# Designing a minibinder for a bacterial cyclase

Target, a bacterial cyclase: MKVVAVNHDVADYDQWKAVFDEIPPKTMGALFHRINRSVDDANNITVVAGFDTVDAARAFLNNADLKQAMGRAGVKSAPRMEIFEEVESVQY

Starting binder: SELEAILDGFEETLEALYEELEEALEENEGNEENEKDIKRTMEIVEEQLEKVAAIKAAEYESEEAYRDAVADAKIAVDWINYWVEIVKARLAAQ

In silico complex, binder last:
């Protein structure tokens, strides 16, 4: 499984979340997502999403609707993005 | 090669964007919110320049592995271009 992580600041979490819910990662091929708020700054957000293939992860990051949504959602800092190979997932 | 020319183009784009951000940082001296955004964007550009340099220096098992590395760099460069556009538009509206 390939995992994409996207990190950025937001101006208002509730406003950002409303836009996020309008075009959730599922509509762009994601198998799951997680939203994380930094414990040091609740307006620093990390979204994690999983994909079947690297090509699906790249298509998500190349999606023009994603770019437009980030502009609309009140994203306040340059997004940091990376695609990972998920090598282990353990739930305790 | 074609991929070498693409990587050279990424470096040229990133270097030009960094210069634009340096100018923007100087023009926004004293505006803490703008300075923070510009500085974060400059850090991301610097990191991507290092990644492009690493791609150029690396040895790859196959042409496909090399093309994949270039494709990932293109995604990052496209997002940086987009975000610099957003920063410039926001600054012009102030």

All structures and binding outcomes here are computed predictions, and none has been measured.

## 1. Q48R and W83N

Q: Binder Gln48, in helix 2, has no lasting target contact, while Trp83, in helix 3, lies against the target loop from Val75 to Pro79. What happens with Q48R and W83N together?

A: The variant is predicted to bind worse, so the starting design remains the incumbent, or best so far. Arg48 hydrogen-bonds to the backbone of target Pro79, but Asn83 reaches only Ala78. Lost loop coverage may outweigh the new bond.

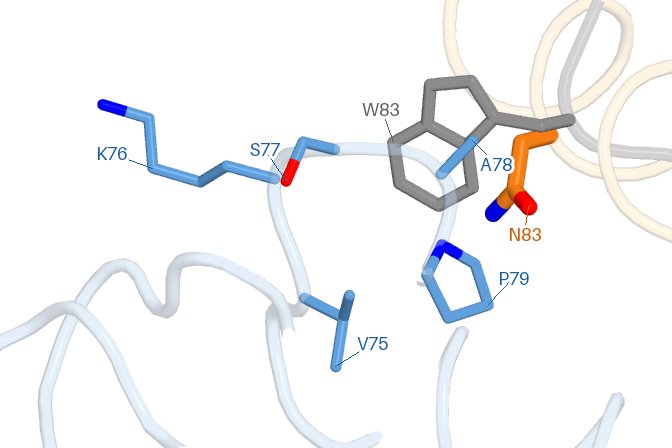
W83N beside target Val75 to Pro79, with the old side chain gray, the new one orange and target residues blue. Only one of the repeated predictions is pictured each time, with dashes for its possible hydrogen bonds; some don't hold up in repeat predictions, and the text doesn't count them.

## 2. W79M

Q: Binder Trp79, in helix 3, hydrogen-bonds to the backbone of target Leu61 and packs against Leu66, Lys67, Met70, Pro79 and Met81. How does W79M compare?

A: It is predicted to be harmless but no improvement, and the incumbent stays. Met79 gives up the hydrogen bond yet still touches target Lys67, Pro79 and Met81. A flexible, nonpolar chain seems sufficient for this largely hydrophobic patch.

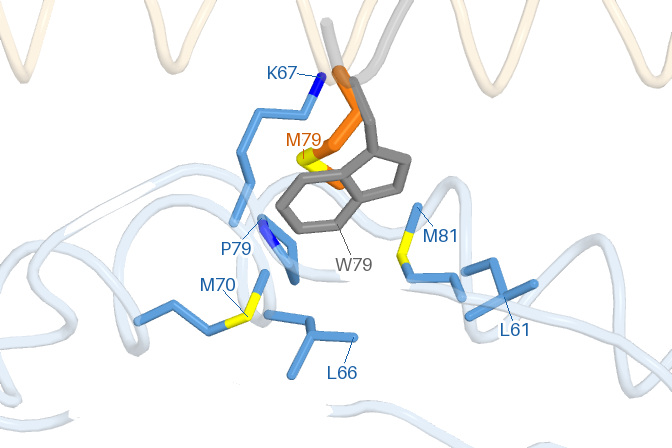
W79M with target Leu61, Leu66, Lys67, Met70, Pro79 and Met81.

## 3. I44V and Q48R

Q: In binder helix 2, Ile44 rests on target Ala78 and Arg80, and Gln48 has no stable partner. What do I44V and Q48R do?

A: The pair comes out ahead in the prediction and becomes the incumbent. Val44 keeps the contact with target Ala78, Arg48 bonds to the Pro79 backbone, and binder Arg40 gains a salt bridge to target Asp9. Arginine's reach may help, but neither mutation is tested alone.

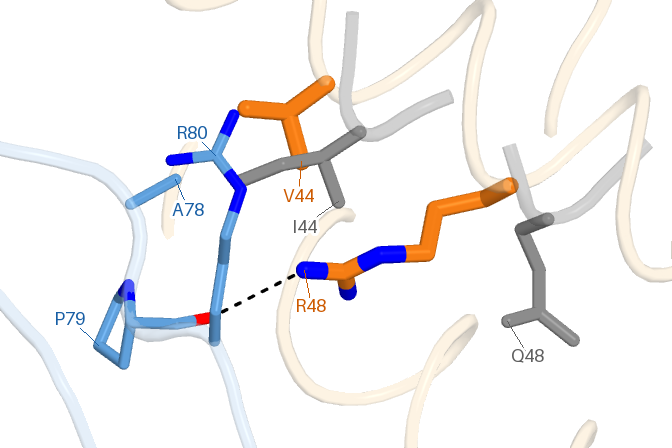
I44V and Q48R with target Ala78, Pro79 and Arg80.

## 4. E47R, D78P, W79F and Y82F

Q: Binder Glu47 forms a salt bridge with target Arg80, and Asp78 grazes Asn62 and Lys67. Binder Trp79 and Tyr82 hydrogen-bond to the backbones of target Leu61 and Lys67, respectively. What follows from E47R, D78P, W79F and Y82F?

A: The calculation strongly disfavors them, and the incumbent stands. Arg47 puts positive charge beside target Arg80, both phenylalanines pack without hydrogen bonding, and Pro78 has no lasting contact. Charge repulsion and a proline within helix 3 are both plausible causes.

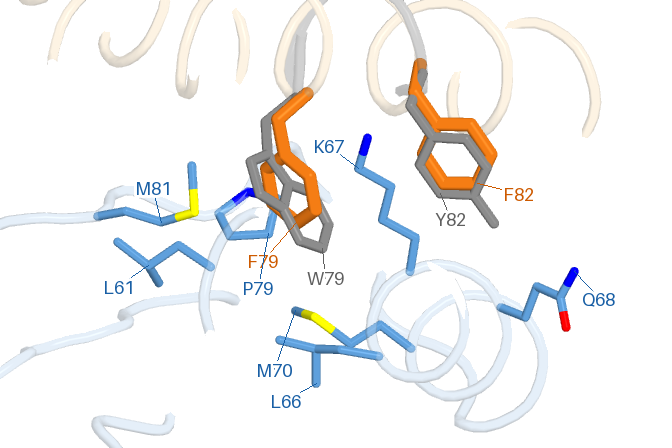
W79F and Y82F with target residues including Leu61, Lys67, Pro79 and Met81.

## 5. D72V and I75A

Q: In binder helix 3, Asp72 pairs with the charge of target Arg58, and Ile75 packs against Arg58, Leu61 and Met81. How do D72V and I75A fare?

A: Binding is predicted to be weaker, so neither is kept. Val72 touches target Arg58 and Ile83 but cannot form a salt bridge, while Ala75 only brushes Leu61 and Asn62. Either the lost charge or the lost bulk could be responsible.

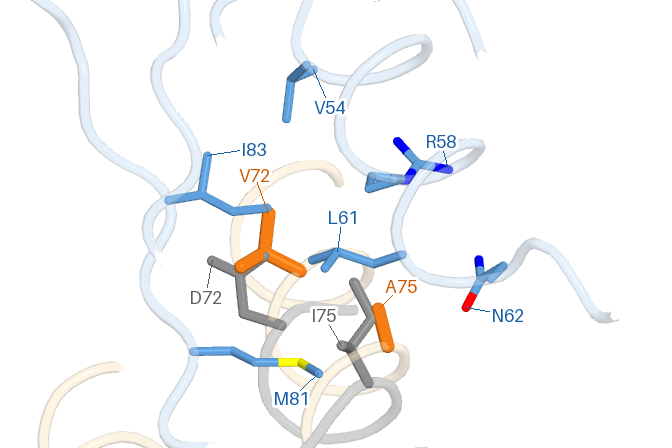
D72V and I75A with target residues including Arg58, Leu61, Asn62 and Ile83.

## 6. W83N

Q: Binder Trp83 still covers the target loop from Val75 to Pro79. What does W83N do by itself?

A: It is predicted to be very harmful and is dropped. Asn83 touches only target Ala78. A small polar side chain probably leaves the loop underpacked when nothing else changes to replace the broad ring.

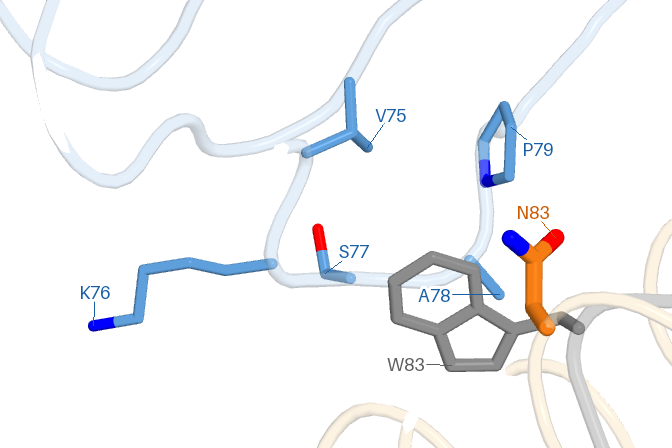
W83N with the target loop from Val75 to Pro79.

## 7. T41S

Q: Binder Thr41, in helix 2, makes no persistent contact with the target. Does removing a methyl group through T41S matter?

A: The variant falls behind in the prediction, leaving the incumbent in place. Ser41 just grazes target Ala78, while binder Arg40 loses its bonds to target Asp9 and Lys76 and shifts toward Ser77 and Ala78. That rearrangement may contribute, but serine's own contacts do not explain the result.

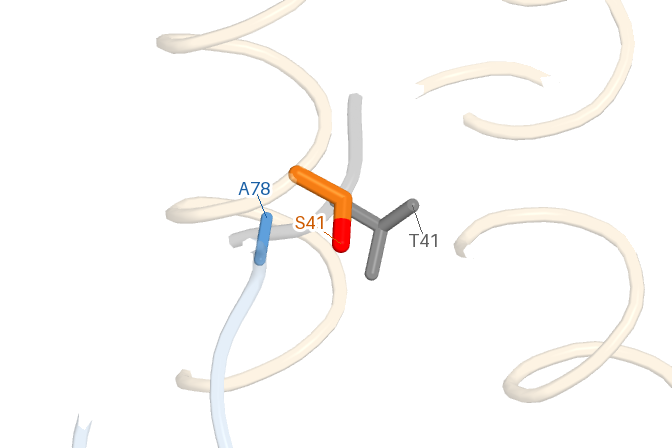
T41S with target Ala78.

## 8. D37Q

Q: Binder Asp37, in helix 2, lightly touches target Lys76. What is the effect of the uncharged mutation D37Q?

A: Predicted binding is about the same, and the incumbent stays. Gln37 is just as loosely engaged with target Lys76, suggesting that negative charge here contributes little in this design.

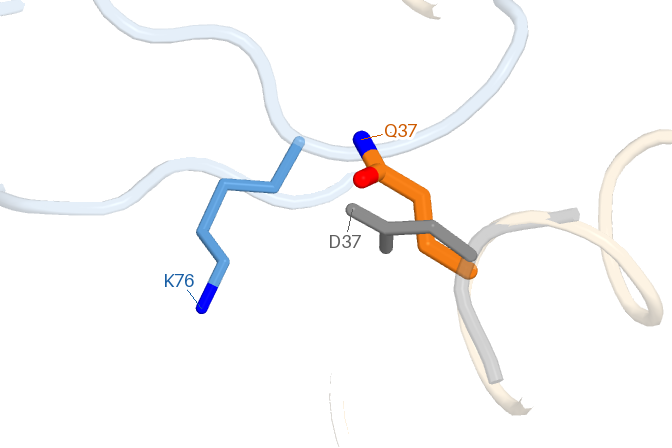
D37Q with target Lys76.

## 9. D37S, E47D, D72S and R90M

Q: Binder Asp37 brushes target Lys76, Glu47 and Asp72 form salt bridges with target Arg80 and Arg58, and binder Arg90 bonds to the target Val75 backbone. What comes of D37S, E47D, D72S and R90M?

A: This set is predicted to bind worse and is not retained. Ser37 bonds to the backbone of target Lys76, and Met90 packs against that residue. Asp47 still pairs with target Arg80 but sits near the negative Glu82, and Ser72 offers Arg58 only a hydrogen bond. Poorer charge matching may be the cost, though no mutation is isolated.

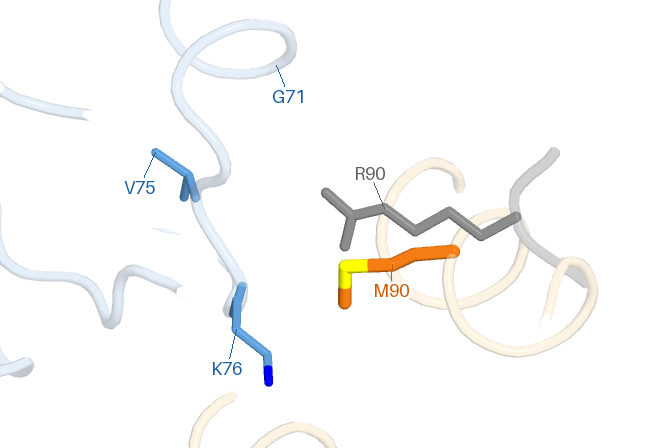
R90M with target Gly71, Val75 and Lys76.

## 10. T41S, W79M, W83N and V87I

Q: Binder Thr41 and Val87 lack stable target contacts, Trp79 fills the patch around target Met70 and Met81, and Trp83 covers the Val75 to Pro79 loop. What happens with T41S, W79M, W83N and V87I combined?

A: The combination is predicted to bind more tightly and becomes the incumbent. Ser41 hydrogen-bonds to the backbone of target Ala78, and Met79 packs against Lys67, Met70, Pro79 and Met81. Asn83 rests on target Pro79, while Ile87 reaches Lys76 and Ser77.

On their own, T41S and W83N are disfavored and W79M is neutral. Ser41 and Ile87 may now share the loop surface that Trp83 vacates, although the gain cannot be assigned to any one mutation.

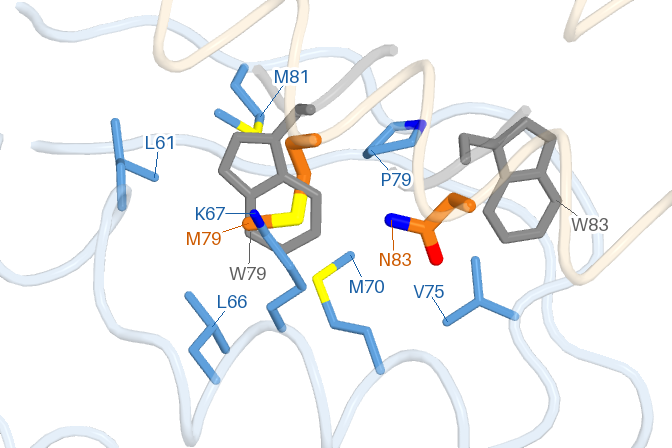
W79M and W83N with target residues including Lys67, Met70, Pro79 and Met81.

## 11. I80L

Q: Binder Ile80, in helix 3, makes glancing contact with target Ala78 and Pro79. How does its isomer fare in I80L?

A: The variant lands far behind in the prediction and is set aside. Leu80 packs against target Ala78, but binder Met79 loses contact with target Pro79. Leucine's different branching may disturb the local fit, though these modest changes hardly explain so large a drop.

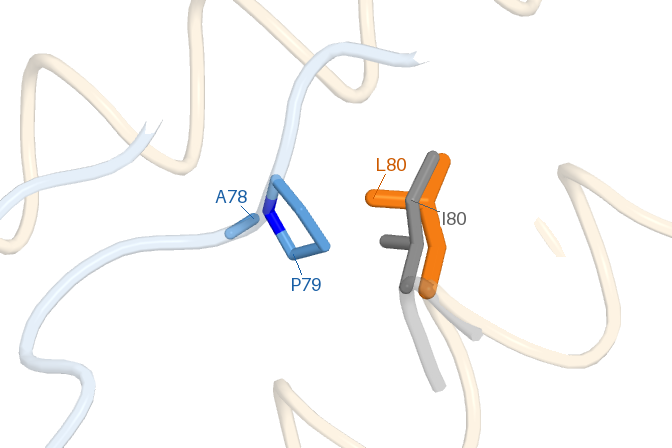
I80L with target Ala78 and Pro79.

## 12. R90E

Q: Binder Arg90, near the end of helix 3, skims target Ala11, Gly74 and Lys76. What does the charge reversal R90E do?

A: It is predicted to be helpful, making this variant the incumbent. Glu90 only grazes target Val75, but binder Tyr82 and Ile86 now pack against target Gly71. Removing positive charge near target Lys76 may let the helix settle closer; Glu90 forms no salt bridge with the target.

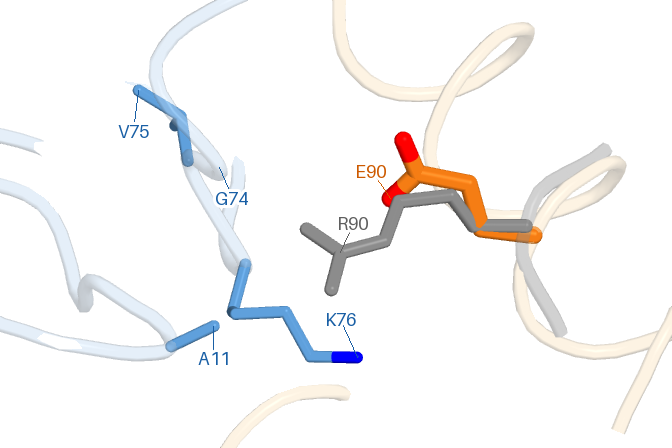
R90E with target Ala11, Gly74, Val75 and Lys76.

## 13. I75L

Q: Binder Ile75 lies against Leu61 and Asn62 on a target helix. What changes with I75L?

A: The calculation finds little difference, so Ile75 stays. Leu75 packs against target Arg58 and Asn62 instead. This site appears to accept either branching pattern as long as the nonpolar bulk remains.

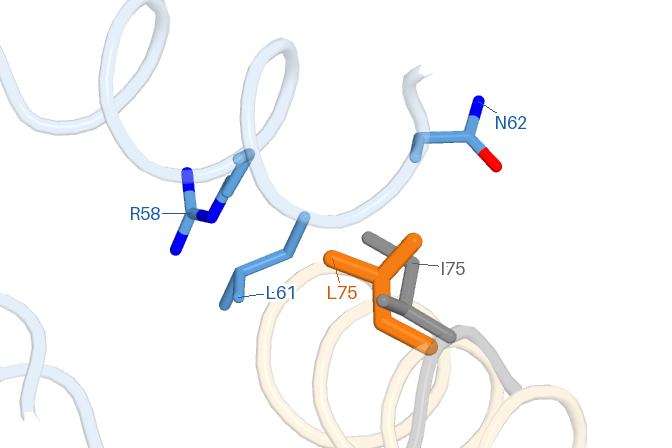
I75L with target Arg58, Leu61 and Asn62.

## 14. R48I, Y82R, I86T and I87T

Q: Binder Arg48 now bonds to the backbone of target Met81. Binder Tyr82 packs against target Lys67 and Gly71, Ile86 against Gly71, and Ile87 against Lys76 and Ser77. How do R48I, Y82R, I86T and I87T perform?

A: They are predicted to bind far worse, and the incumbent holds. Ile48, Thr86 and Thr87 have no lasting target contacts, and Arg82 sets its positive charge against target Lys67. Lost packing, the missing hydrogen bond and repulsion probably add up.

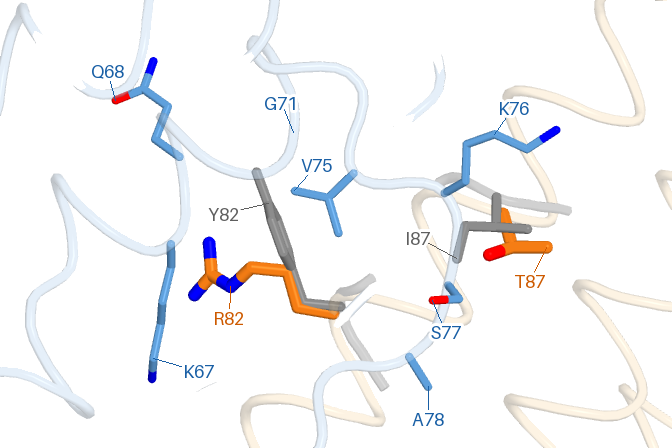
Y82R and I87T with target residues including Lys67, Gly71, Lys76 and Ser77.

## 15. S41Y and I87Y

Q: Binder Ser41 touches target Ala78 and bonds to its backbone, while Ile87 sits against Lys76 and Ser77. What results from S41Y and I87Y?

A: The pair is heavily disfavored by the calculation and is not carried forward. The variant cannot be placed on the target reliably, so its contacts are unknown. One or both rings may be too bulky beside the loop.

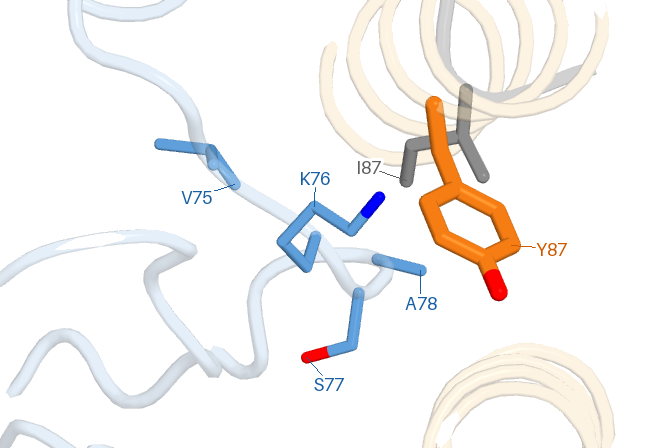
I87Y, with the variant laid onto the earlier design's pose, beside target Val75 to Ala78.

## 16. R40V, D68N, Y82F and I87F

Q: Binder Arg40 forms salt bridges with target Asp9 and Asp41 and touches Asn44, while binder Asp68 grazes target Arg58. Binder Tyr82 contacts target Lys67 and Gly71, and Ile87 contacts Lys76 and Ser77. What about R40V, D68N, Y82F and I87F?

A: Predicted binding is much weaker, so the incumbent remains. Val40 only brushes target Asp9, Ser77 and Arg80, and Asn68 stays marginal. Phe82 retains only target Lys67, and Phe87 only Lys76. The lost arginine salt bridges are a likely cause, though not separated from the other changes.

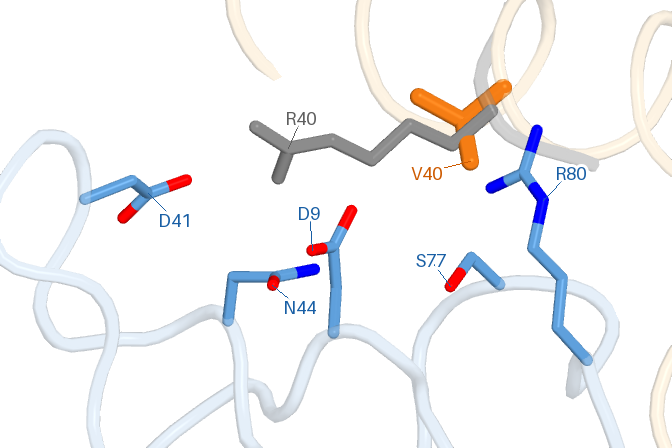
R40V with target Asp9, Asp41, Asn44, Ser77 and Arg80.

## 17. D37K

Q: Binder Asp37 now packs between target Lys76 and Asp9, close to the latter's like charge. What does D37K do?

A: The calculation puts it far behind, and Asp37 stays. No dependable bound structure emerges, so the reason is uncertain. Since glutamine is tolerated in an earlier design, added positive charge near target Lys76 and binder Lys36 and Arg40 seems a likelier problem than loss of the acid.

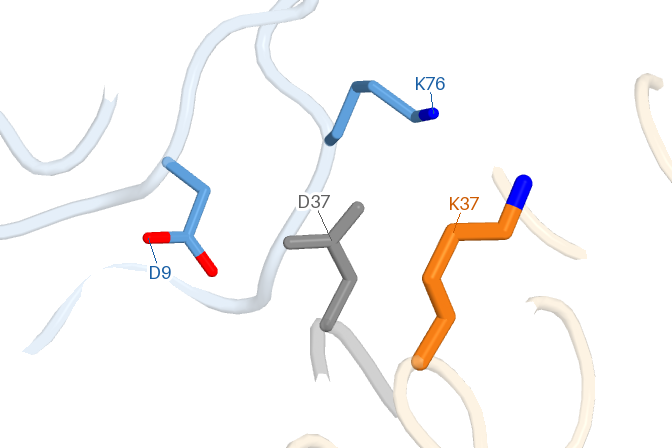
D37K with target Asp9 and Lys76.

## 18. K36N

Q: Binder Lys36, in helix 2, touches target Asp41 and forms a salt bridge with it. How does K36N compare?

A: It is predicted to be harmless, with no gain, so the incumbent is unchanged. Asn36 merely skims target Asp9. The lost salt bridge appears dispensable, perhaps because binder Arg40 also pairs with target Asp41.

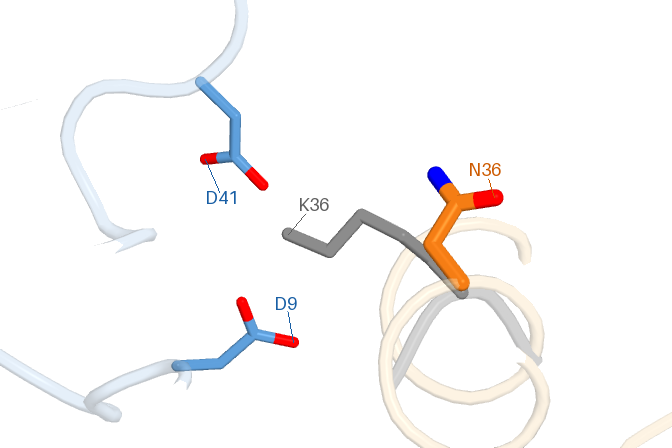
K36N with target Asp9 and Asp41.

## The final design

The best design is variant 12, which carries T41S, I44V, Q48R, W79M, W83N, V87I and R90E. It is predicted to bind far better than the starting design, and its interface is modelled with confidence.

Final binder: SELEAILDGFEETLEALYEELEEALEENEGNEENEKDIKRSMEVVEERLEKVAAIKAAEYESEEAYRDAVADAKIAVDMINYNVEIIKAELAAQ

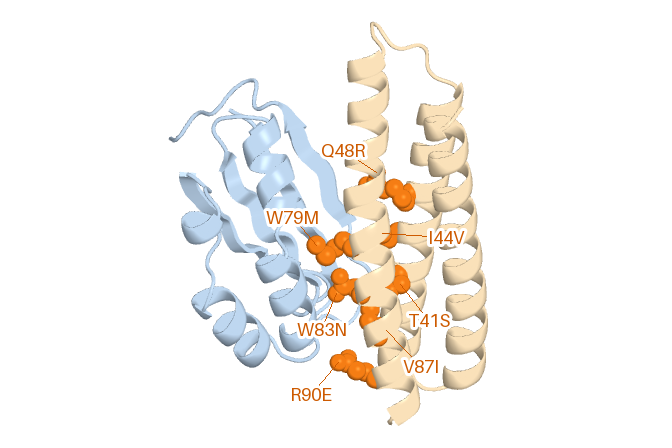
The whole final complex, with the target pale blue, the binder pale orange and side chains that differ from the start as orange spheres.

## What this target wants from a binder

Along binder helix 2, the predictions favor matched charges and backbone hydrogen bonds. Arg40 pairs with target Asp9 and Asp41, Glu47 with Arg80, and Lys51 with Glu82. A long hydrogen-bond donor at binder position 48 reaches the target Met81 backbone, while compact Ser41 and Val44 fit against target Ala78.

Along helix 3, they favor an acid at position 72 facing target Arg58, followed by mostly nonpolar packing. Isoleucine or leucine suits position 75, and methionine or tryptophan suits position 79 near target Met70 and Met81. Binder Tyr82 and Ile86 cover target Gly71. The target loop from Val75 to Pro79 is served by Trp83 or, in the best design, by Ser41, Asn83 and Ile87 together. Glutamate is preferred to arginine at binder position 90.

The clearest things to avoid, according to the predictions, are lysine at binder position 37, leucine at 80, and either W83N or T41S without accompanying changes. Evidence from combined mutations also argues against positive charge at 47 or 82, proline at 78, aromatic rings at 41 or 87, and trimming the side chains at 40, 72, 75, 86 or 87.